# Nanobody recognition of a fibronectin type-III domain-containing protein

A tryptophan at the end of a β-strand was the most distinctive residue of this site, which combined strands with neighboring loops and the start of the chain. The target was a fibronectin type-III domain-containing protein, possibly a single domain of it, and the binder was a nanobody. All structures and outcomes here reflect how a structure prediction model saw the interface, and none was measured in a laboratory.

Target sequence: MPAPDLEIVAGTTFGFEVTWEDGSGTQTPIDISGCAVRFQVRTGTDKLLVDCSTENGCIEVTDPATGIIAVQVKPEQTRGHYPSQWEGADYELRVYFPSGDVYSILRGRAKLLRGAIHD

Starting nanobody: QVQLVESGGGLVQPGGSLRLSCAASGILSRVISMGWYRQAPGKQRELVARSNDDGRTEYADSVKGRFTISRDNDKSTVYLQMNSLKPEDTAVYYCNIREYYSESNVVLHSWGQGTQVTVSS

A model of the two together, with the target as the first chain:
Amino acid sequence: MPAPDLEIVAGTTFGFEVTWEDGSGTQTPIDISGCAVRFQVRTGTDKLLVDCSTENGCIEVTDPATGIIAVQVKPEQTRGHYPSQWEGADYELRVYFPSGDVYSILRGRAKLLRGAIHD
Amino acid sequence: QVQLVESGGGLVQPGGSLRLSCAASGILSRVISMGWYRQAPGKQRELVARSNDDGRTEYADSVKGRFTISRDNDKSTVYLQMNSLKPEDTAVYYCNIREYYSESNVVLHSWGQGTQVTVSS
């Protein structure tokens, strides 16, 4: 199945939740207790457009044992952006274990849209 | 990603009925469940009803026999028929869709904004 594209309206609150599961087919969540999580959007030229993490309050691990990760991109991270700045942009969600292991669990295209309201 | 539009909440007397609707729009991947959760003030969000892609339905014990989850044949719309409503059913009701992304073994959770159901005399 293809990676989901993310469409973010500039200057708005944008959020999503994911559960990371093992591949057993029983949809068993992976325990991420003690992990840090990071979500970033970057252009093909490596310019950072959005930076969310468990450290900066944009990501909450609601129930670490069941692996629920809530990402909320704040309006100020995208306010004033234009769609042309996001050409070729990709997003990535990573989980960082206390052991030092790092996993990339979700990747896809990111697009910026502008609504009729401009702030 | 999927956008969810909820409707049908409101104020109703004990013993009354309400029907909640949730219309999903956007491109859907593999939908593994559609359902309803609720959250009363000071309580954690709890499952009310879930329709799974294997044909099974699940209900909270407190609503069995009174609530029925169903889906529209031709649309990504899920309904919750709530009969014999009680004051303890008062809560914000949230629509939920879970989509499976096999490339990373990730389930994406989509939530509506919630609709208030108030049962009082």

Numbering runs sequentially along each chain and follows no antibody scheme. In the starting complex, the nanobody's third binding loop, CDR3, lay alongside a target strand. Its Asn105, Val107 and His109 made backbone hydrogen bonds with target Glu21, Thr19 and Glu17, respectively. Each variant was compared with its parent, the best design up to that point.

## 1. Asn105 to Ser

Changing Asn105 to Ser in CDR3 left the nanobody about as likely to bind, by the model. Both residues made the same backbone hydrogen bond with target Glu21, which probably explains why one small polar side chain could stand in for another. The starting design remained the parent.

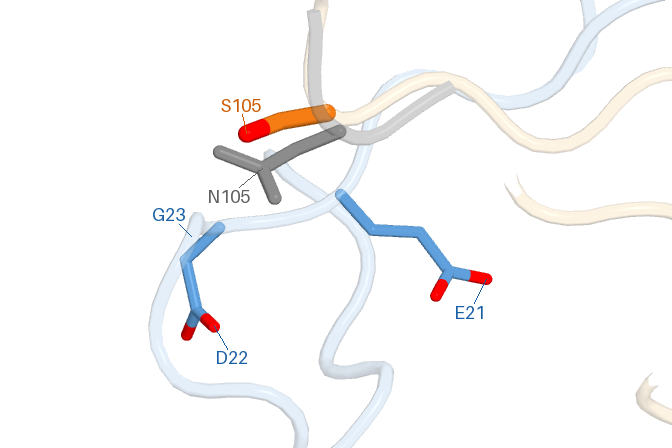
Asn105 to Ser, with the old side chain gray, the new one orange, and target Glu21, Asp22 and Gly23 blue. In every panel, a dashed line is a polar contact in that particular model; the text goes by what most predictions agree on, which may be fewer bonds.

## 2. Ser104 to Asn and His109 to Asn

Two CDR3 changes, Ser104 to Asn and His109 to Asn, made little difference to the predicted likelihood of binding. Asn104 kept serine's packing and hydrogen bond at target Ile105 and also reached Leu106. Asn109 held on to target Glu17 but lost histidine's contacts with Val18 and Thr19. The effects may have been small or may have cancelled, and neither change was kept.

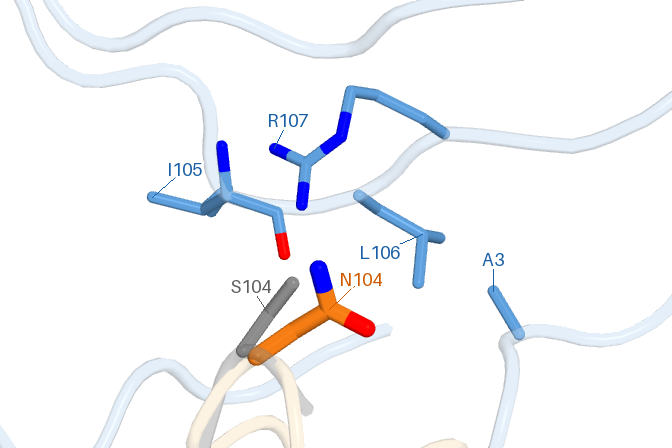
Ser104 to Asn beside target Ala3, Ile105, Leu106 and Arg107.

## 3. Val106 to Pro and Leu108 to Val

With Val106 to Pro and Leu108 to Val in CDR3, the design was less likely to bind, by the model, and was set aside. In the parent, Val106 rested against target Val18, Trp20 and Ile105, and Leu108 against target Phe16 and Val18. The variant could not be placed reliably, so its contacts were unknown. Proline may have distorted the paired strand, or the shorter valine may have left nonpolar surface uncovered.

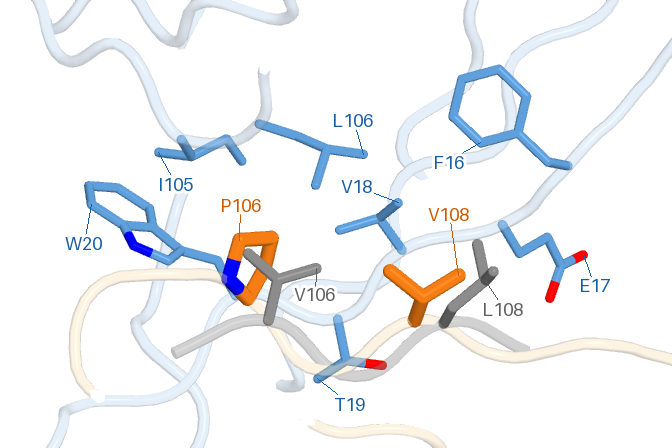
Val106 to Pro and Leu108 to Val, with target Phe16, Val18, Trp20 and Ile105.

## 4. Val106 to Lys and Val107 to Ile

The model judged a variant carrying Val106 to Lys and Val107 to Ile far less likely to bind. No trustworthy arrangement of the complex emerged. Isoleucine was a conservative replacement beside target Glu21, whereas lysine brought a charge to the position facing target Val18, Trp20 and Ile105. Burying a charge is costly, making lysine the likelier cause, although it was not tested alone. The parent stood.

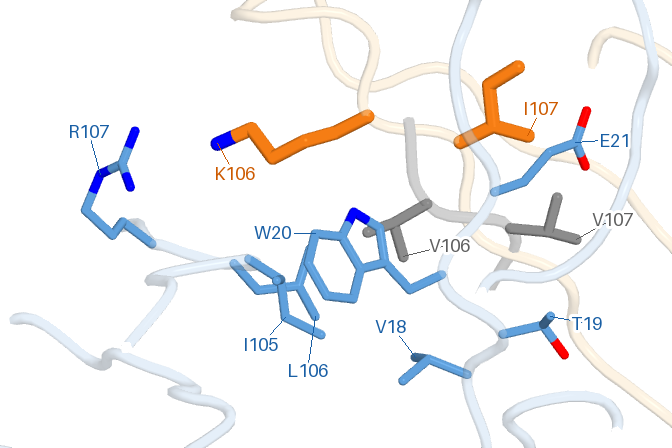
Val106 to Lys and Val107 to Ile, with target Val18, Trp20, Glu21 and Ile105.

## 5. Val107 to Met and Leu108 to Trp

Val107 to Met and Leu108 to Trp together made the nanobody more likely to bind, by the model. Methionine preserved the backbone bond to target Thr19 and the contact with Glu21. Tryptophan retained target Phe16 and Val18 and extended to Pro4, Leu6 and Leu106, while the binder's Val106 also met target Leu106. The broad indole ring plausibly covered nonpolar surface beyond leucine's reach, though methionine may have contributed. Both changes passed into the new parent.

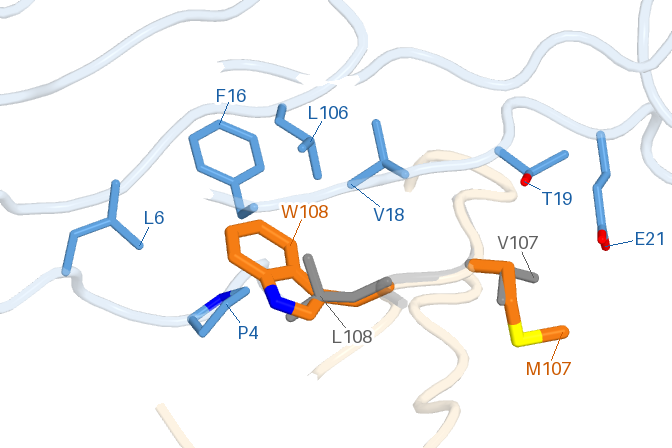
Val107 to Met and Leu108 to Trp among target Pro4, Leu6, Phe16, Val18, Glu21 and Leu106.

## 6. Ser104 to Tyr

On its own, Ser104 to Tyr raised the predicted likelihood of binding. Serine had touched target Ile105 and formed hydrogen bonds with its backbone and with Trp20. Tyrosine bonded instead to the backbone of target Arg107 and lay against Ala3, Ile105 and Leu106. Its larger surface apparently outweighed the lost bonds and a lost contact between binder Val106 and target Ile105. This variant became the parent.

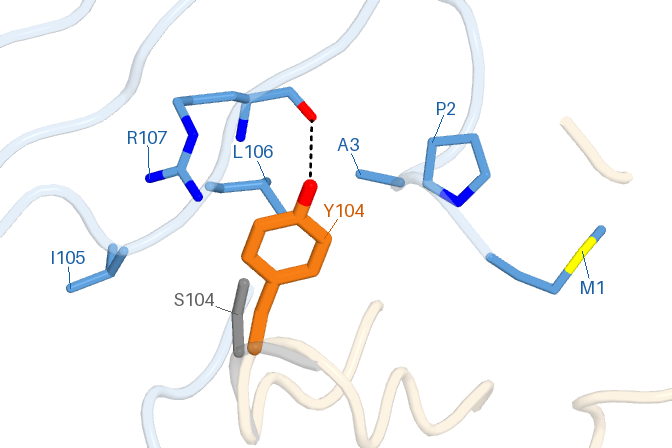
Ser104 to Tyr near target Ala3, Ile105, Leu106 and Arg107.

## 7. Met107 to Asn

After the change of Met107 to Asn, binding was less likely in the model's view. The backbone bond to target Thr19 survived, but the packing against Glu21 disappeared, and a new contact between binder Tyr101 and target Met1 did not compensate. Valine and methionine had both touched that glutamate, suggesting that its methylene groups suited a nonpolar neighbor. Met107 was retained.

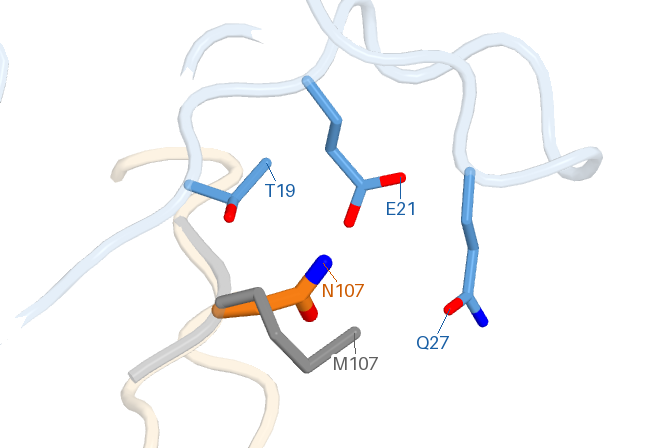
Met107 to Asn, with target Thr19, Glu21 and Gln27.

## 8. Asn105 to Gly and Trp108 to Phe

Pairing Asn105 to Gly with Trp108 to Phe gave a design less likely to bind, by the model. Glycine kept the backbone bond to target Glu21 but lost touch with Gly23, and phenylalanine no longer reached target Leu6. Binder Leu28 and Val106 gained contacts with target Pro4 and Ile105, respectively. A more flexible backbone, a smaller ring or both could explain the decline, and the parent was unchanged.

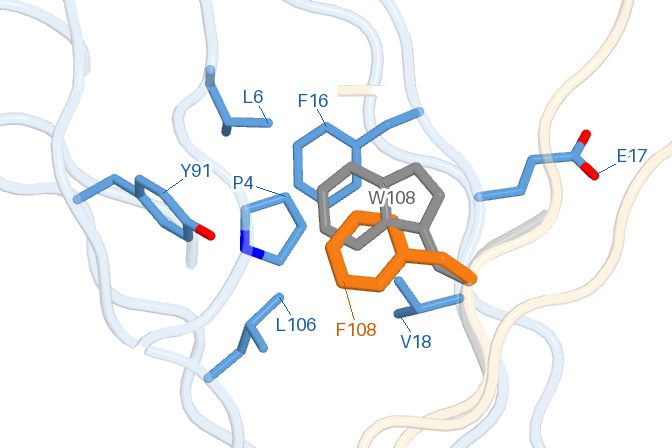
Trp108 to Phe among target Pro4, Leu6, Phe16, Val18 and Leu106.

## 9. Tyr100 to Asn and Tyr104 to Trp

The CDR3 changes Tyr100 to Asn and Tyr104 to Trp left the modelled chance of binding about level. Asn100 gave up target Gln27, and Trp104 kept only target Ile105 among tyrosine's partners. Meanwhile, binder Arg98 formed a salt bridge with target Glu21, and binder Val106 regained target Ile105. These gains may have offset the losses. Neither change was carried forward.

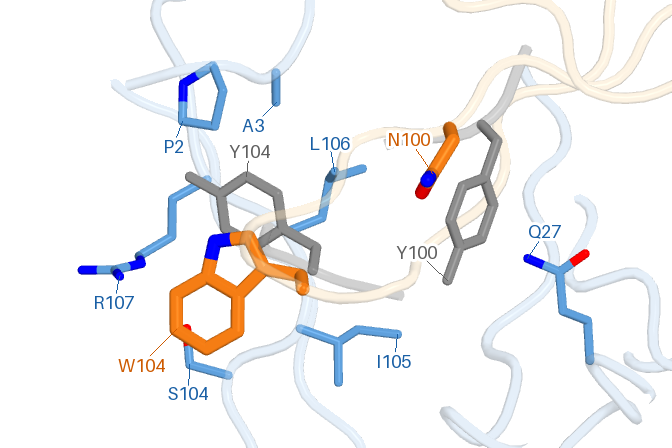
Tyr100 to Asn and Tyr104 to Trp, with target Ala3, Gln27, Ile105 and Arg107.

## 10. Tyr101 to Ala and His109 to Pro

Tyr101 to Ala with His109 to Pro, both in CDR3, made binding far less likely, by the model, which found no dependable placement for the variant. Alanine removed a ring that had covered target Ala3 and Pro4. Proline, lacking an amide hydrogen, may have broken the backbone pairing with target Glu17, and it could not replace histidine's hydrogen bond to Thr19. The effects could not be separated, and both changes were dropped.

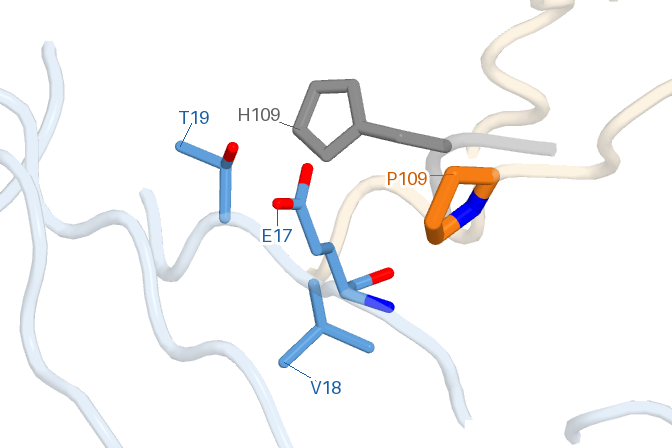
His109 to Pro beside target Glu17, Val18 and Thr19.

## 11. Trp108 to Phe and His109 to Asn

The predicted likelihood of binding fell when Trp108 to Phe was combined with His109 to Asn. Phenylalanine again missed target Leu6, and asparagine again lost target Val18 and Thr19. Asn109 had been tolerated in variant 2, whereas both Phe108 variants declined. This pointed toward the smaller ring as the cause without isolating it. The parent was kept.

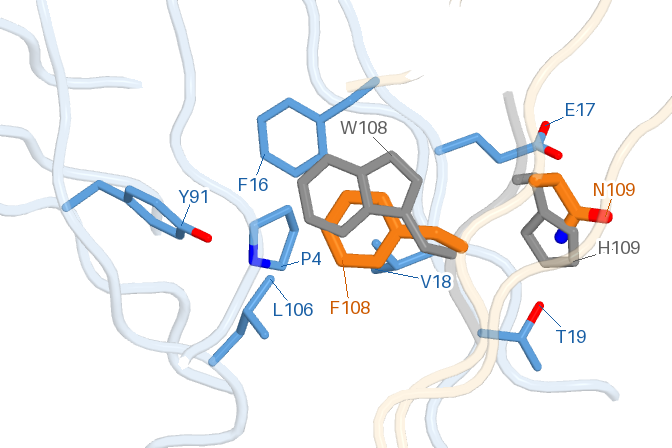
Trp108 to Phe and His109 to Asn, with target Phe16, Glu17, Val18 and Thr19.

## 12. Arg30 to Lys and Tyr104 to Pro

A variant with Arg30 to Lys in the first binding loop, CDR1, and Tyr104 to Pro was less likely to bind, by the model. Arginine had only grazed target Met1, and lysine made no lasting contact. Proline still met target Ile105 and Leu106 but lost Ala3 and the bond to Arg107, while binder Val106 lost target Val18. New hydrogen bonds from binder Ser102 and Glu103 to target Met1 suggested that the loop had rearranged. The variant was discarded.

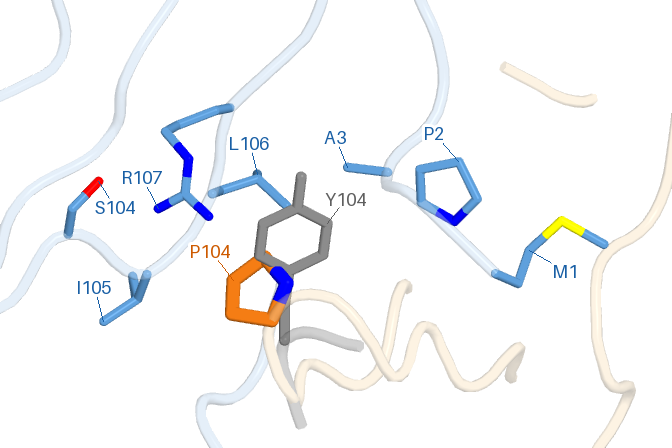
Tyr104 to Pro near target Met1, Ala3, Ile105, Leu106 and Arg107.

## 13. Arg30 to Tyr

Arg30 to Tyr left the design about as likely to bind as its parent, by the model. The ring found no steady partner to replace arginine's faint contact with target Met1, and binder Tyr104 slipped away from target Ile105. Position 30 appeared peripheral, and arginine stayed.

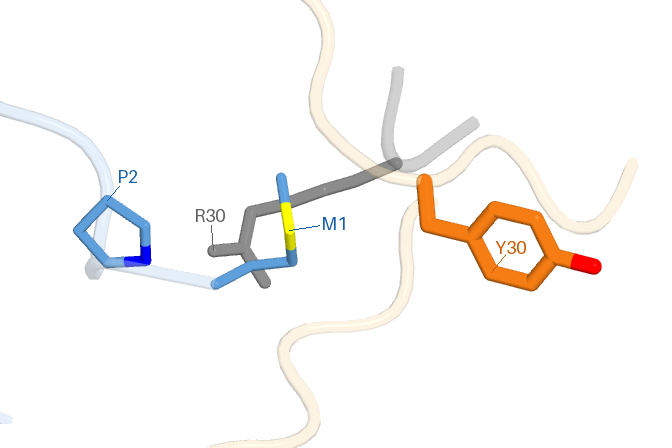
Arg30 to Tyr, with target Met1 and Pro2.

## 14. Tyr104 to Asp and Val106 to Gly

With Tyr104 to Asp and Val106 to Gly, the computed chance of binding dropped steeply. The complex was too uncertain for new contacts to be read. Aspartate put a charge where a ring had met target Ala3, Ile105 and Leu106, and glycine removed the side chain facing target Val18 and Trp20. Either could have undermined the nonpolar packing, and neither was adopted.

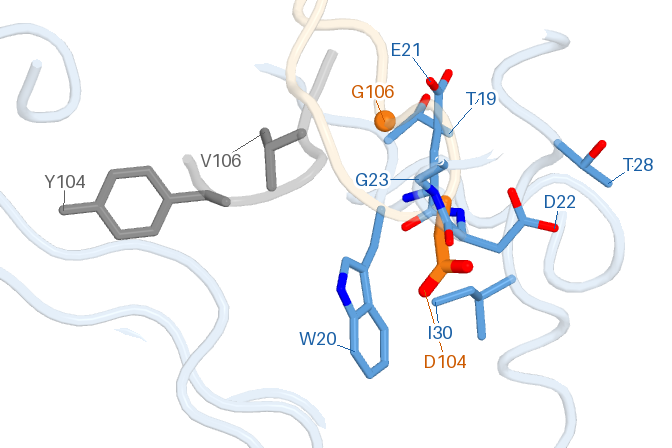
Tyr104 to Asp and Val106 to Gly, overlaid on the parent's pose, with target Thr19, Trp20, Glu21 and Asp22.

## 15. Leu28 to Thr and Ser29 to Gly

In CDR1, Leu28 to Thr and Ser29 to Gly produced a nanobody more likely to bind, by the model. Neither old residue had touched the target consistently. Thr28 merely brushed target Met1 and Pro4, and Gly29 brushed Met1, so the contacts did not explain the gain. Both changes joined the parent.

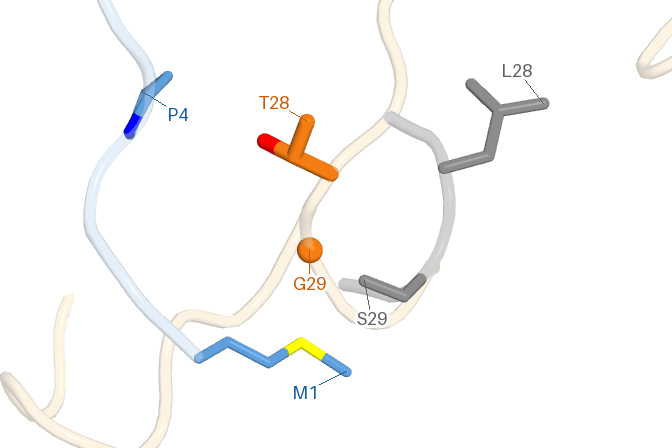
Leu28 to Thr and Ser29 to Gly near target Met1 and Pro4, with the old binder overlaid on the new pose.

## 16. Tyr100 to Ile and Asn105 to Gly

Changing Tyr100 to Ile and Asn105 to Gly left the design far less likely to bind, by the model. Isoleucine lost tyrosine's contacts with target Glu21 and Gln27, while glycine kept the backbone bond to Glu21. Binder Gln1 let go of target Asp5 and Leu6, and binder Tyr104 lost target Ala3, although the Arg98 and Val106 contacts gained in variant 9 reappeared. Replacing Tyr100 had been tolerated there, and both Gly105 variants declined, so added flexibility was a plausible but unproven cause. The parent stood.

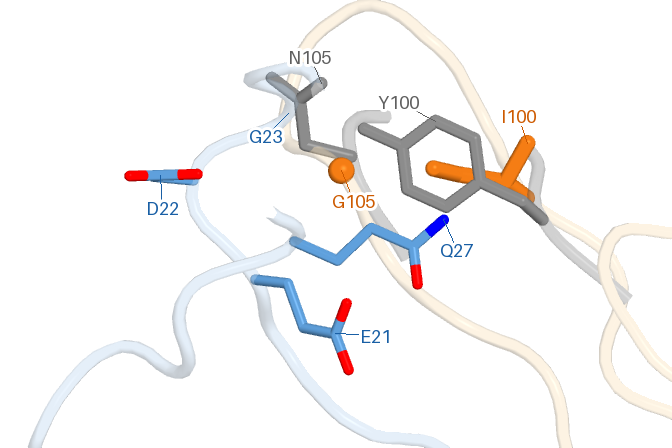
Tyr100 to Ile and Asn105 to Gly, with target Glu21, Asp22, Gly23 and Gln27.

## 17. Thr28 to Leu and Tyr104 to Gly

Thr28 to Leu, together with Tyr104 to Gly, lowered the predicted likelihood of binding. Leucine kept only a glancing contact with target Met1. Glycine bonded through its backbone to target Trp20 but gave up Ala3, Leu106 and Arg107. Binder Val106 lost target Trp20, and binder Gln1 lost target Leu6. As in variant 12, binder Ser102 and Glu103 bonded to target Met1, hinting that the ring had helped position the loop. Neither change was kept.

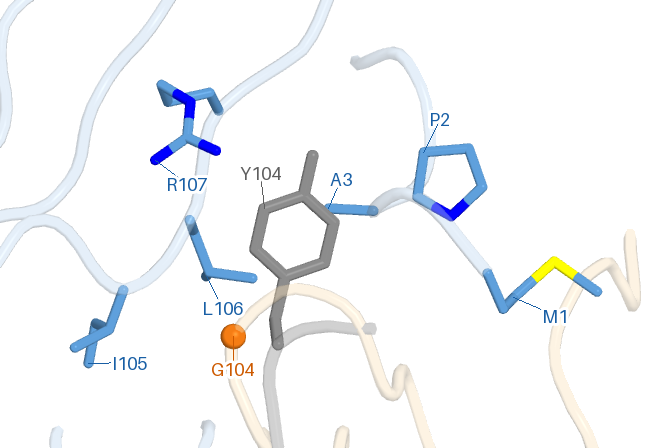
Tyr104 to Gly near target Met1, Ala3, Leu106 and Arg107.

## What the target asked of a binder

The best design was variant 15, which carried Leu28 to Thr, Ser29 to Gly, Ser104 to Tyr, Val107 to Met and Leu108 to Trp. By the model, it was far more likely to bind than the starting nanobody, and its interface was predicted with moderate confidence.

Final nanobody: QVQLVESGGGLVQPGGSLRLSCAASGITGRVISMGWYRQAPGKQRELVARSNDDGRTEYADSVKGRFTISRDNDKSTVYLQMNSLKPEDTAVYYCNIREYYSEYNVMWHSWGQGTQVTVSS

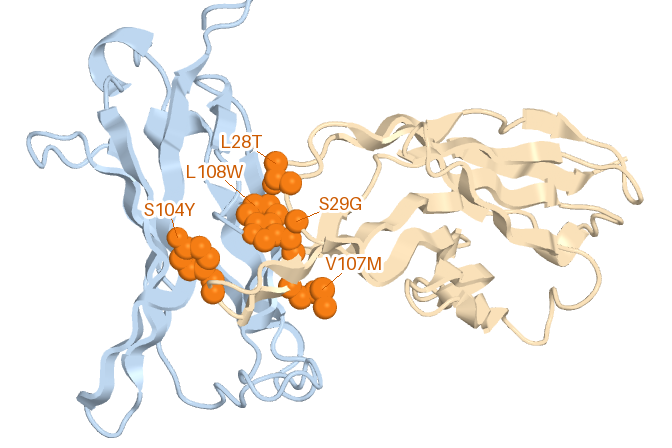
The final complex, with the target pale blue, the binder pale orange and the side chains that differ from the start as orange spheres.

The predictions favored a CDR3 whose backbone paired with target Glu21, Thr19 and Glu17 through binder positions 105, 107 and 109. Along that stretch they favored an aromatic ring at 104, best supported for tyrosine, a small polar residue at 105 and a nonpolar one such as methionine at 107. Valine at 106 and tryptophan at 108 covered the hydrophobic surface around target Phe16, Val18, Trp20 and Leu106. Binder Tyr100, Tyr101 and His109, with framework Gln1 and Trp111, supplied the surrounding contacts, and the CDR1 pair Thr28 and Gly29 was preferred for unclear reasons.

The predictions disfavored asparagine at 107. On the weaker evidence of paired changes, they also argued against proline at 104, 106 or 109, glycine at 104 through 106, a charge at 104 or 106, and a smaller side chain at 108.